Mutating a nanobody against a nuclear transport factor 2 family protein

Our target was a nuclear transport factor 2 family protein from Burkholderiales, possibly just one domain of it: MSPKEIVEAWHVTWRTDVAEANKLYLAENVKVLLPGAKAVVGWEAANAHFLRVAAGLNAQTLIMDPAYIVSISEGNKVARRFWLDIESTDGRKCEMFVFNFYIVEDGKIVHFEEHFDTYARAGSTDLSAYRKDHDPKAWIIH

Our starting binder was this nanobody, numbered sequentially along the chain: QVQLQESGGGLVQAGGSLRLSCAASGSISSSAIVGWYRQAPGKQREFVAISYESILVYAGSVKGRFTISRDNAKNTVYLQMNSLEPEDTAVYYCNVIQKNSQYWGQGTQVTVSA

Structure prediction before any mutation:
């Protein structure tokens, strides 16, 4: 599988079986970098992290529509822009584009870097008026 | 929207084969994420196989034995299951993701006797 295909395989597997996605596609020495968080280093820590994230989400609302996925690669480096439509287990909802960067070695992700709007993810009510005309789906490239 | 109906399940002896079909009532986009999942009694649903564009992903327990395919002209997804073992006993579900929606079938029982 190409580096781009490895990354995509992790994402499509992760949404329904986090542990299996991590088993299949994360390297033993994987490093996971997320906004506002301490770096997660090593497979066991990464697996525990992604399981914890998934436990905080309503599994039925994690939709990754293929129409919003744009993935590009050069060598073993992959950039992926995608749409997240999520609901936390406490009922908070968020819609946003996410930009990730990965490095793939020997069929495994060794570097997993994620970027998103942390105000959107936090659900600040003070930002609701600022967002009323915001339509991120208007940015869809066909 | 899309309704999914699985067929082809049944009782089979270990080492046998089955072919599952998932018929869709509407069009499945060529870019849709399609998959097969299974749930054994007392266990959580687990993925078996996923197909997205040229990407095929299999759970480690079924890799080399099971094959997912689709026929877009017939709006049908298949799971060919070879070398079946008792641990494959479960209800098998078809799944389709397209146009910001997720669709599930009602499931078909597969029982593998020793």
């Amino acid at each position: 599988m190409s580096p781009k295909e490895i990354v995509e395989a992790w994402h499509v597997t992760w949404r329904t079986d986090v542990a299996e996605a991590n088993k299949l596609y994360l390297a033993e020495n994987v490093k996971v970098l997320l906004p506002g968080a301490k770096a997660v280093v090593g497979w066991e820590a990464a697996n525990a992290h992604f399981l914890r994230v998934a436990a905080g989400l309503n599994a039925q609302t994690l939709i990754m529509d293929p129409a919003y996925i744009v993935s590009i690669s050069e060598g073993n480096k992959v950039a992926r822009r995608f749409w997240l439509d999520i609901e936390s287990t406490d009922g908070r909802k968020c819609e946003m584009f996410v930009f990730n960067f990965y490095i793939v070695e020997d069929g495994k992700i060794v570097h997993f870097e994620e970027h998103f709007d942390t105000y959107a993810r936090a659900g600040s009510t003070d930002l609701s008026a600022y967002r009323k005309d915001h339509d991120p789906k208007a940015w869809i490239i066909h | 929207q899309v309704q999914l109906q699985e067929s082809g399940g049944g009782l089979v002896q270990a080492g046998g084969s089955l072919r599952l079909s998932c018929a869709a009532s509407g069009s499945i986009s060529s870019s849709a994420i399609v998959g097969w999942y299974r749930q054994a009694p007392g266990k959580q649903r687990e993925f078996v196989a996923i197909s997205y564009e040229s990407i095929l992903v299999y759970a480690g327990s079924v890799k080399g034995r099971f094959t997912i395919s689709r026929d877009n002209a017939k709006n049908t997804v298949y799971l060919q299951m070879n070398s079946l073992e008792p641990e494959d006993t479960a209800v098998y579900y078809c799944n389709v993701i397209q146009k910001n929606s997720q669709y599930w079938g009602q499931g078909t029982q597969v029982t593998v006797s020793a």

Every structure and binding outcome here was computed, and none was measured in the laboratory.

Step 1. We begin with I55M, in the binder's CDR2. Judged against the reference, meaning the best design so far and here the starting nanobody, this variant's predicted hold on the target was looser. I55 had rested against E5, E8 and A9 on a target helix. With methionine, the binder could not be placed reliably, so we have no new contacts to read. Perhaps a compact, branched side chain suited that surface better than a long, flexible one. I55 stayed.

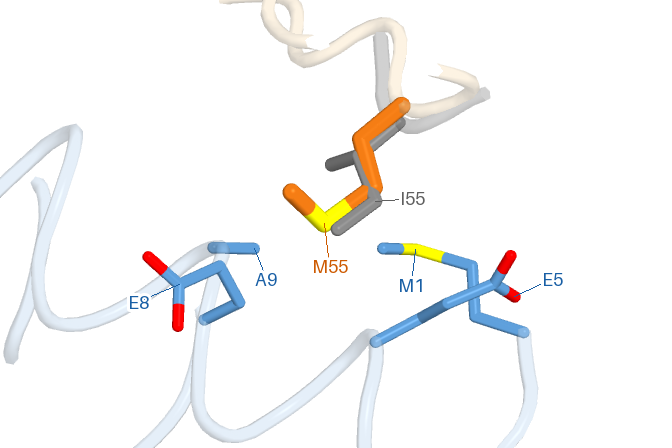
I55M beside target residues M1, E5, E8 and A9, with the old side chain in gray, the new one in orange and the target's residues in blue. Dashes in these pictures mark polar contacts in a single prediction; the discussion ignores those that don't recur across predictions.

Step 2. Next came Y58W, also in CDR2. Think of it as a downgrade to predicted binding. Y58 had only grazed the target's L24, and the tryptophan variant gave no trustworthy pose. So marginal a contact does little to explain the loss, and the tyrosine was kept.

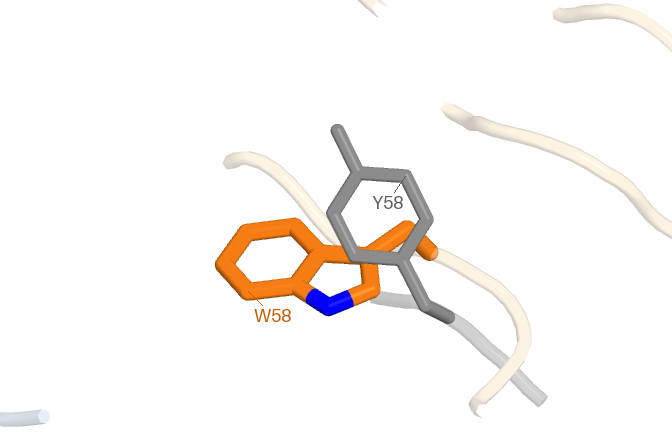
Y58W, with no target residue near enough to be drawn.

Step 3. Carrying S29D in CDR1, the binder was improved in predicted binding relative to the reference. Neither serine nor aspartate made a lasting contact with the target, and elsewhere the binder's Y52 lost touch with the target's P66. An effect on the loop's shape is conceivable, but the contacts don't account for the gain. This variant became the reference.

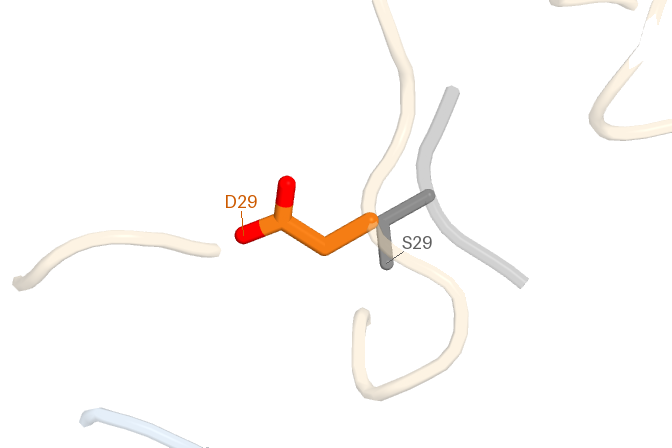
S29D, with no target residue within drawing range.

Step 4. With S54T in CDR2, the modelled hold on the target was neither firmer nor looser than the reference's. Serine had made a hydrogen bond to the target's E5, and threonine made one too. Both offer a hydroxyl, and the extra methyl group apparently added little. The reference kept its serine.

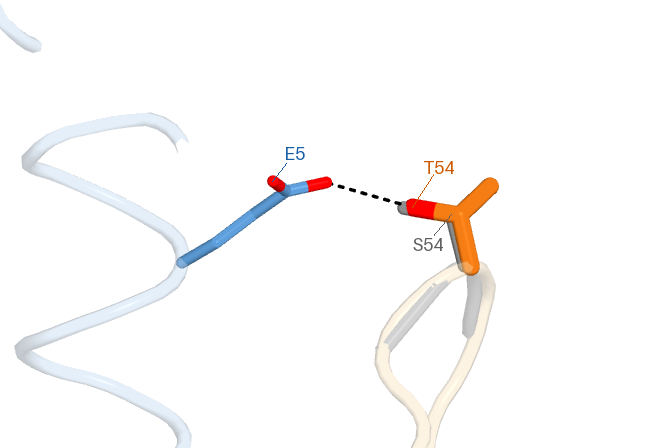
S54T next to the target's E5.

Step 5. Staying in CDR2, we come to V57Y. Think of this one as a large downgrade to predicted binding. V57 had sat against the target's A9, and with tyrosine the binder's position became uncertain. Alanine is small and lets a partner come close to the helix, so we might infer that there was too little room for an aromatic ring. The mutation was dropped.

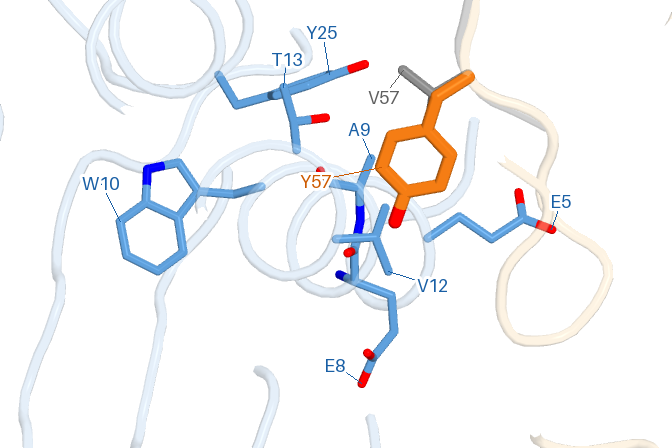
V57Y laid onto the earlier design's pose, among target residues including A9, V12, T13 and Y25.

Step 6. Carrying Y52L and V57Y together, both in CDR2, the binder was severely impaired in predicted binding. In the reference, Y52 had lain against the target's E8, V12 and I69, and V57 against A9. The variant yielded no dependable pose. Since V57Y had been very costly alone, we can't tell what Y52L did, except that it brought no rescue. Neither was retained.

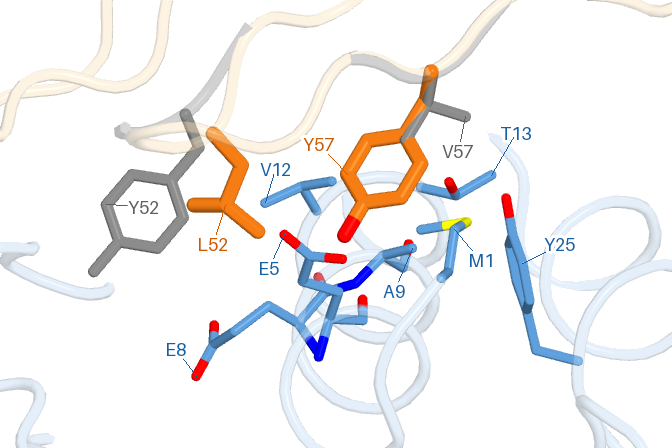
Y52L and V57Y laid onto the earlier design's pose, near target residues including E8, A9, V12 and Y25.

Step 7. Then came V57L. Judged against the reference, its computed hold was looser. Valine's contact with the target's A9 again gave way to a model too uncertain to interpret. Leucine is hydrophobic like valine and only one carbon larger, yet it cost something, while tyrosine had cost much more. That pattern suggests a tight limit on size, and V57 remained.

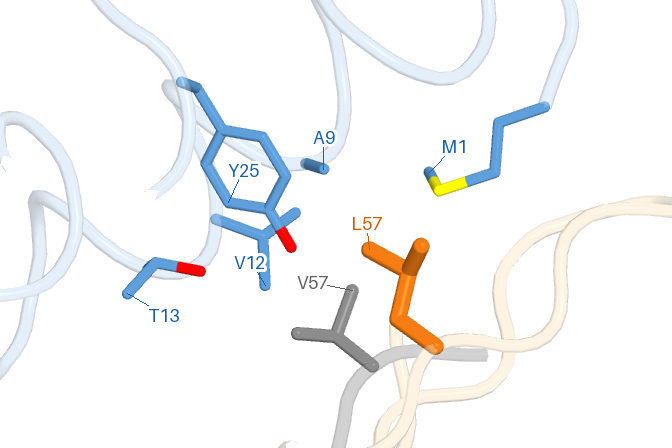
V57L near target residues including A9, V12, T13 and Y25.

Step 8. Back in CDR1, think of S31E as a downgrade to expected binding. S31 had just brushed the target's P66 and A67, and the glutamate variant had no reliable placement. Those two target side chains are nonpolar and the neighbouring D65 is acidic, so a negative charge was plausibly unwelcome there. The reference did not change.

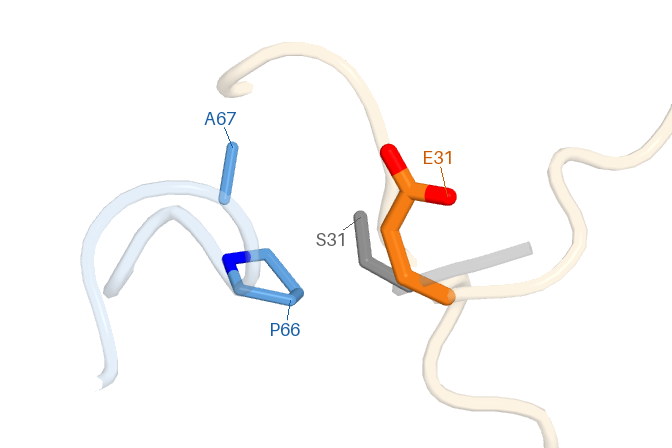
S31E beside the target's P66 and A67.

Step 9. Carrying Y52F in CDR2, the binder was essentially unchanged in predicted binding, although its pose moved. Phenylalanine kept tyrosine's contacts with the target's E8 and I69 but left V12. The binder's S31 settled against the target's A67, while its S54 lost the hydrogen bond to E5 and its I55 came away from A9. In this setting the tyrosine hydroxyl seemed dispensable, but removing it gained nothing, and Y52 stayed.

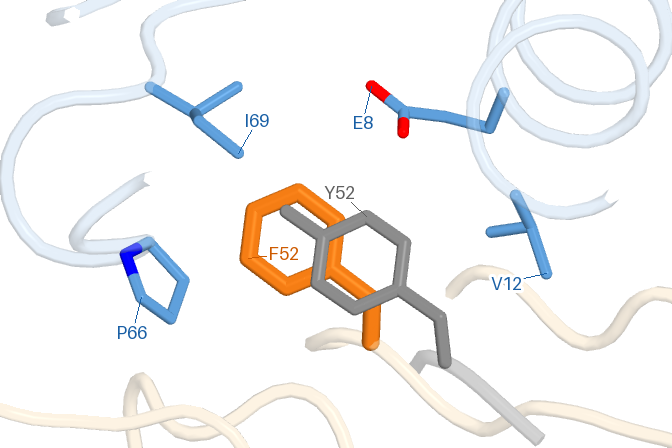
Y52F among the target's E8, V12, P66 and I69.

Step 10. Now we have a pair, S31F in CDR1 and K99G in CDR3. Judged against the reference, this variant's predicted hold was far firmer. Where serine had skimmed the target's P66 and A67, phenylalanine lay against D65 and P66. Lysine had by then been only lightly touching the target's D65, and glycine lightly touched R15 and T61 instead. The pose also shifted. The binder's I33 traded P66 for R15 and M64, and its I50 reached T13. Two hydrogen bonds went, from the binder's S54 to E5 and from its N100 backbone to D65. Aromatic rings stack well on proline, and glycine frees space and lets a loop bend, so either mutation might have helped. We can't divide the credit, and both went into the new reference.

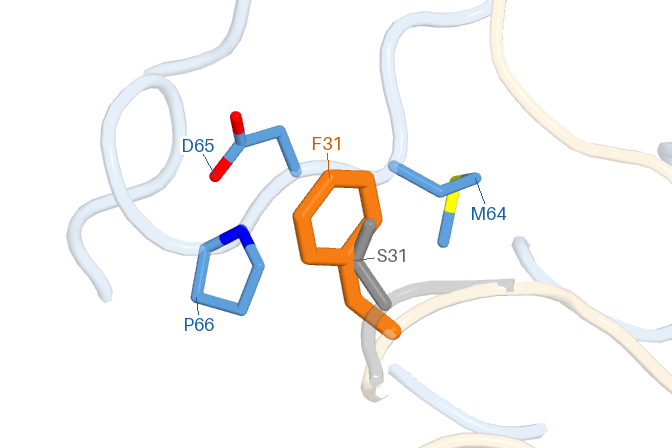
S31F with the old binder laid onto the new pose, beside the target's M64, D65 and P66.

Step 11. Think of N95L, in CDR3, as an upgrade to predicted binding. Asparagine had scarcely reached the target's T16, whereas leucine nestled against it. The hydrogen bond from the binder's framework residue Y37 also moved from the side chain of T16 to its backbone. Threonine has a methyl group as well as a hydroxyl, and leucine probably made better use of that nonpolar surface. The mutation was carried forward.

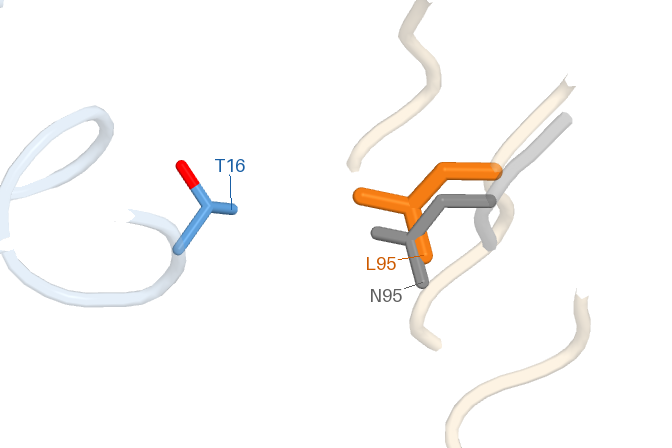
N95L next to the target's T16.

Step 12. Carrying F31D in CDR1, the binder was heavily impaired in modelled binding relative to the reference. Phenylalanine had covered the target's D65 and P66, but aspartate touched only P66. The binder's Y52 lost both its packing against the target's M64 and its hydrogen bond to that residue's backbone, and the binder's E53 left P66. A regained hydrogen bond from Y37 to T16 did not compensate. Both acidic residues tried at position 31 had now done harm, which fits repulsion by D65, and here the loss of the ring probably added to it. F31 stayed.

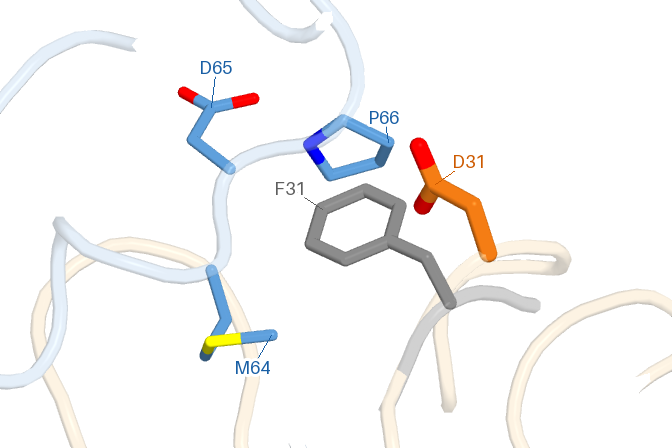
F31D beside the target's M64, D65 and P66.

Step 13. S54T then returned, this time in the shifted pose. Judged against the reference, the predicted hold was neither firmer nor looser. Neither serine nor threonine now kept a steady contact with the target, so the swap had been neutral both with and without the hydrogen bond to E5. The reference stood.

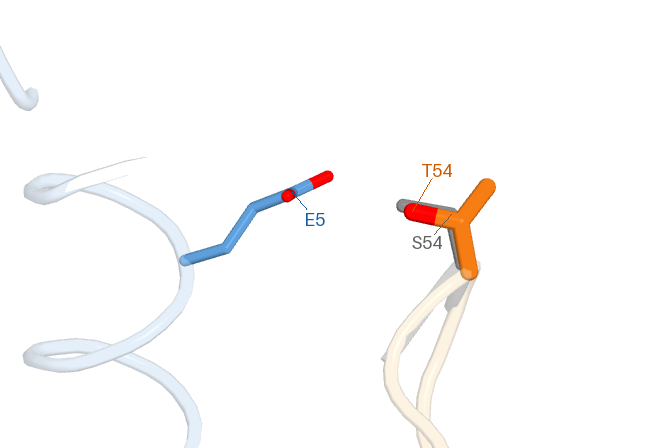
S54T with the target's E5.

Step 14. Next was Y52L on its own, in CDR2. Think of it as a major downgrade to computed binding. Tyrosine had pressed against the target's E8, V12 and M64 and made a hydrogen bond to the M64 backbone. Leucine still touched V12 and M64, but it lost E8 and the hydrogen bond, and the binder's E53 slipped off P66. In this pose, hydrophobicity alone was apparently not enough, and the ring's reach, its hydroxyl or both mattered. Y52 was kept.

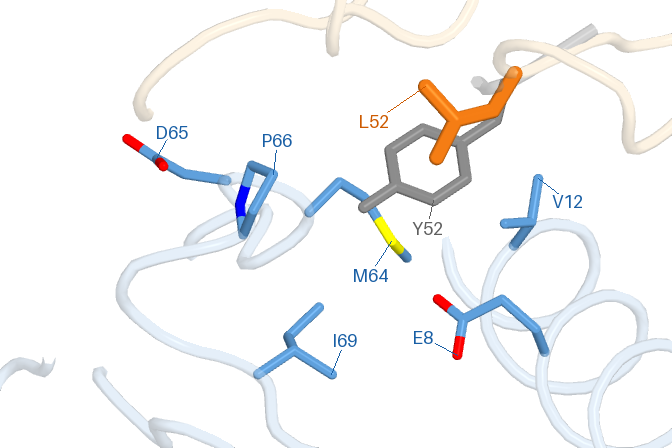
Y52L among target residues including E8, V12, M64 and P66.

Step 15. Carrying I33L in CDR1 and G99S in CDR3, the binder was greatly impaired in predicted binding. Isoleucine had contacted the target's V12, R15 and M64, and leucine exchanged R15 for T16. Glycine's faint contact with the target's T61 disappeared with serine. Elsewhere, the binder's Y52 lost E8, while its Y37 gained a hydrogen bond to T16. The altered branching at 33 may have spoiled the fit, or serine may have constrained CDR3, but this pair can't tell us which. Both were discarded.

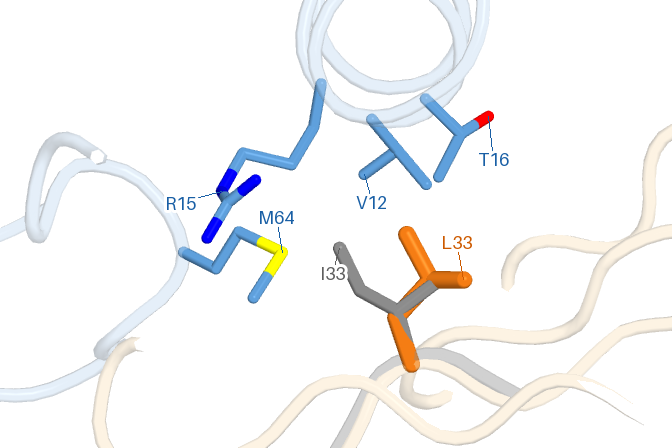
I33L among the target's V12, R15, T16 and M64.

Step 16. Another pair followed, I33V in CDR1 and Y52F in CDR2. Judged against the reference, this variant's expected hold was far looser. The shorter valine kept the target's V12 but lost R15 and M64. Phenylalanine kept E8 and V12 but lost M64, along with the backbone hydrogen bond that needs a hydroxyl. Notice that both positions let go of M64, a plausible reason for the drop. Y52F had been neutral in step 9, but that was before the tyrosine made this bond, so we can't pin the loss on I33V alone. Neither mutation was taken.

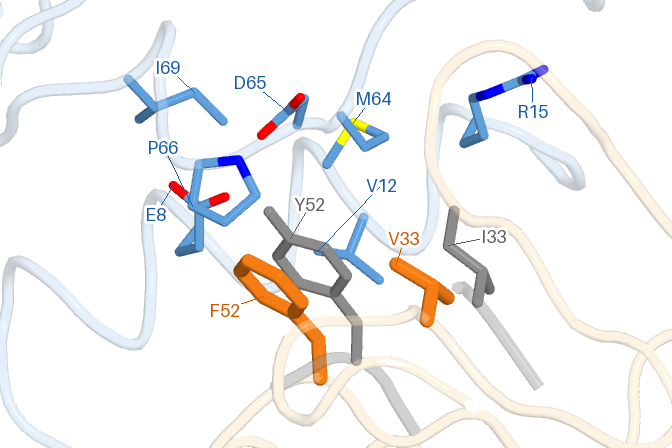
Y52F and I33V among target residues including E8, V12, R15 and M64.

Step 17. Think of I97L, in CDR3, as a neutral mutation for predicted binding. Isoleucine had leaned on the target's R15 and T16, and leucine touched only R15. The position seemed to tolerate either shape, perhaps because both could lie along the nonpolar stem of the arginine. I97 remained.

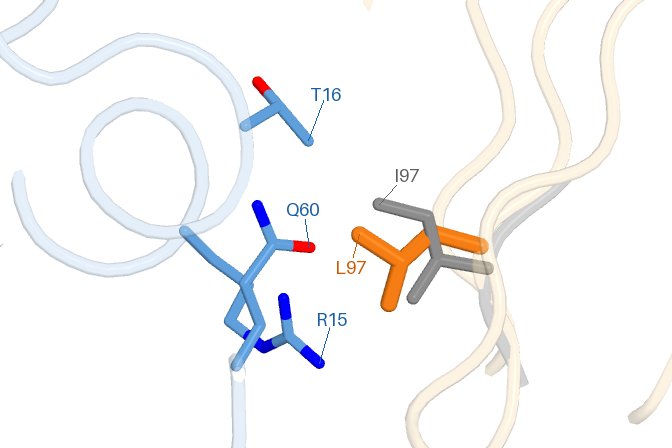
I97L near the target's R15, T16 and Q60.

Step 18. Carrying V34M in CDR1, the binder was improved in predicted binding relative to the reference. Neither valine nor methionine had a persistent contact with the target, but the backbone of the binder's G99 gained a hydrogen bond to the target's R15. The effect was presumably indirect, perhaps a change in packing within the nanobody that adjusted CDR3. This variant became the reference.

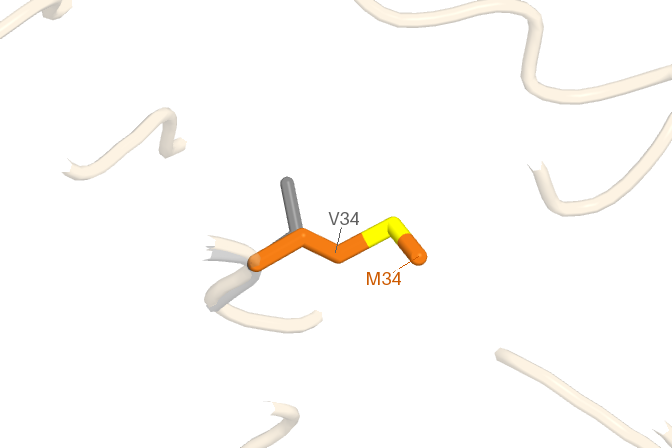
V34M, with no target residue close enough to appear.

That last reference was the best design overall. It carried S29D, S31F, V34M, N95L and K99G, its interface was modelled with confidence, and it was predicted to bind far better than the starting nanobody.

Here is its sequence: QVQLQESGGGLVQAGGSLRLSCAASGSIDSFAIMGWYRQAPGKQREFVAISYESILVYAGSVKGRFTISRDNAKNTVYLQMNSLEPEDTAVYYCLVIQGNSQYWGQGTQVTVSA

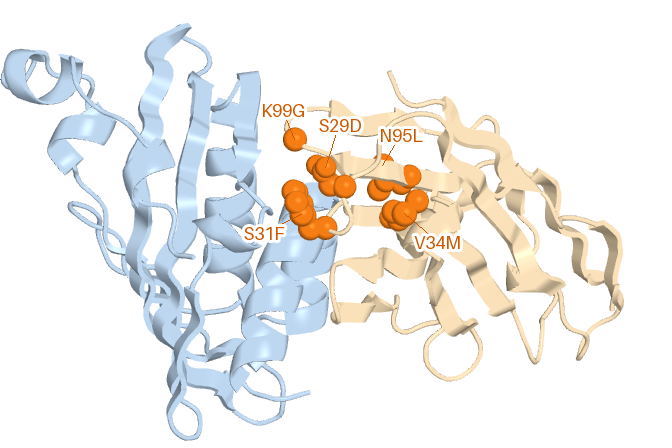
The whole final complex, with the target in pale blue, the binder in pale orange and the side chains that differ from the start as orange spheres.

So what does this target want from a binder? The predictions favored close, largely nonpolar packing along its helical surface from E5 to T16. On the binder, I55 covered E5, E8 and A9, V57 met A9 and Y25, and I33 and I50 gathered around V12 and T16. Leucine at 95 suited T16, and either isoleucine or leucine at 97 suited R15. The framework took part too, with F47 against T13 and E20, and Y37 hydrogen bonding to D17 and the T16 backbone.

Around the target's M64, D65 and P66, the predictions favored aromatic side chains: phenylalanine at binder position 31, and tyrosine at 52, whose hydroxyl could reach the M64 backbone. In CDR3, G99 made a backbone hydrogen bond to R15 and N100 bonded to T61, though the glycine's own contribution was never isolated. Away from direct contact, aspartate at 29 and methionine at 34 were favored, while position 54 accepted serine or threonine.

The predictions argued against an acidic residue at 31, leucine at 52, methionine at 55, larger side chains at 57 and tryptophan at 58. They also favored leaving I33 in place, with the caution that it was only ever changed alongside another mutation.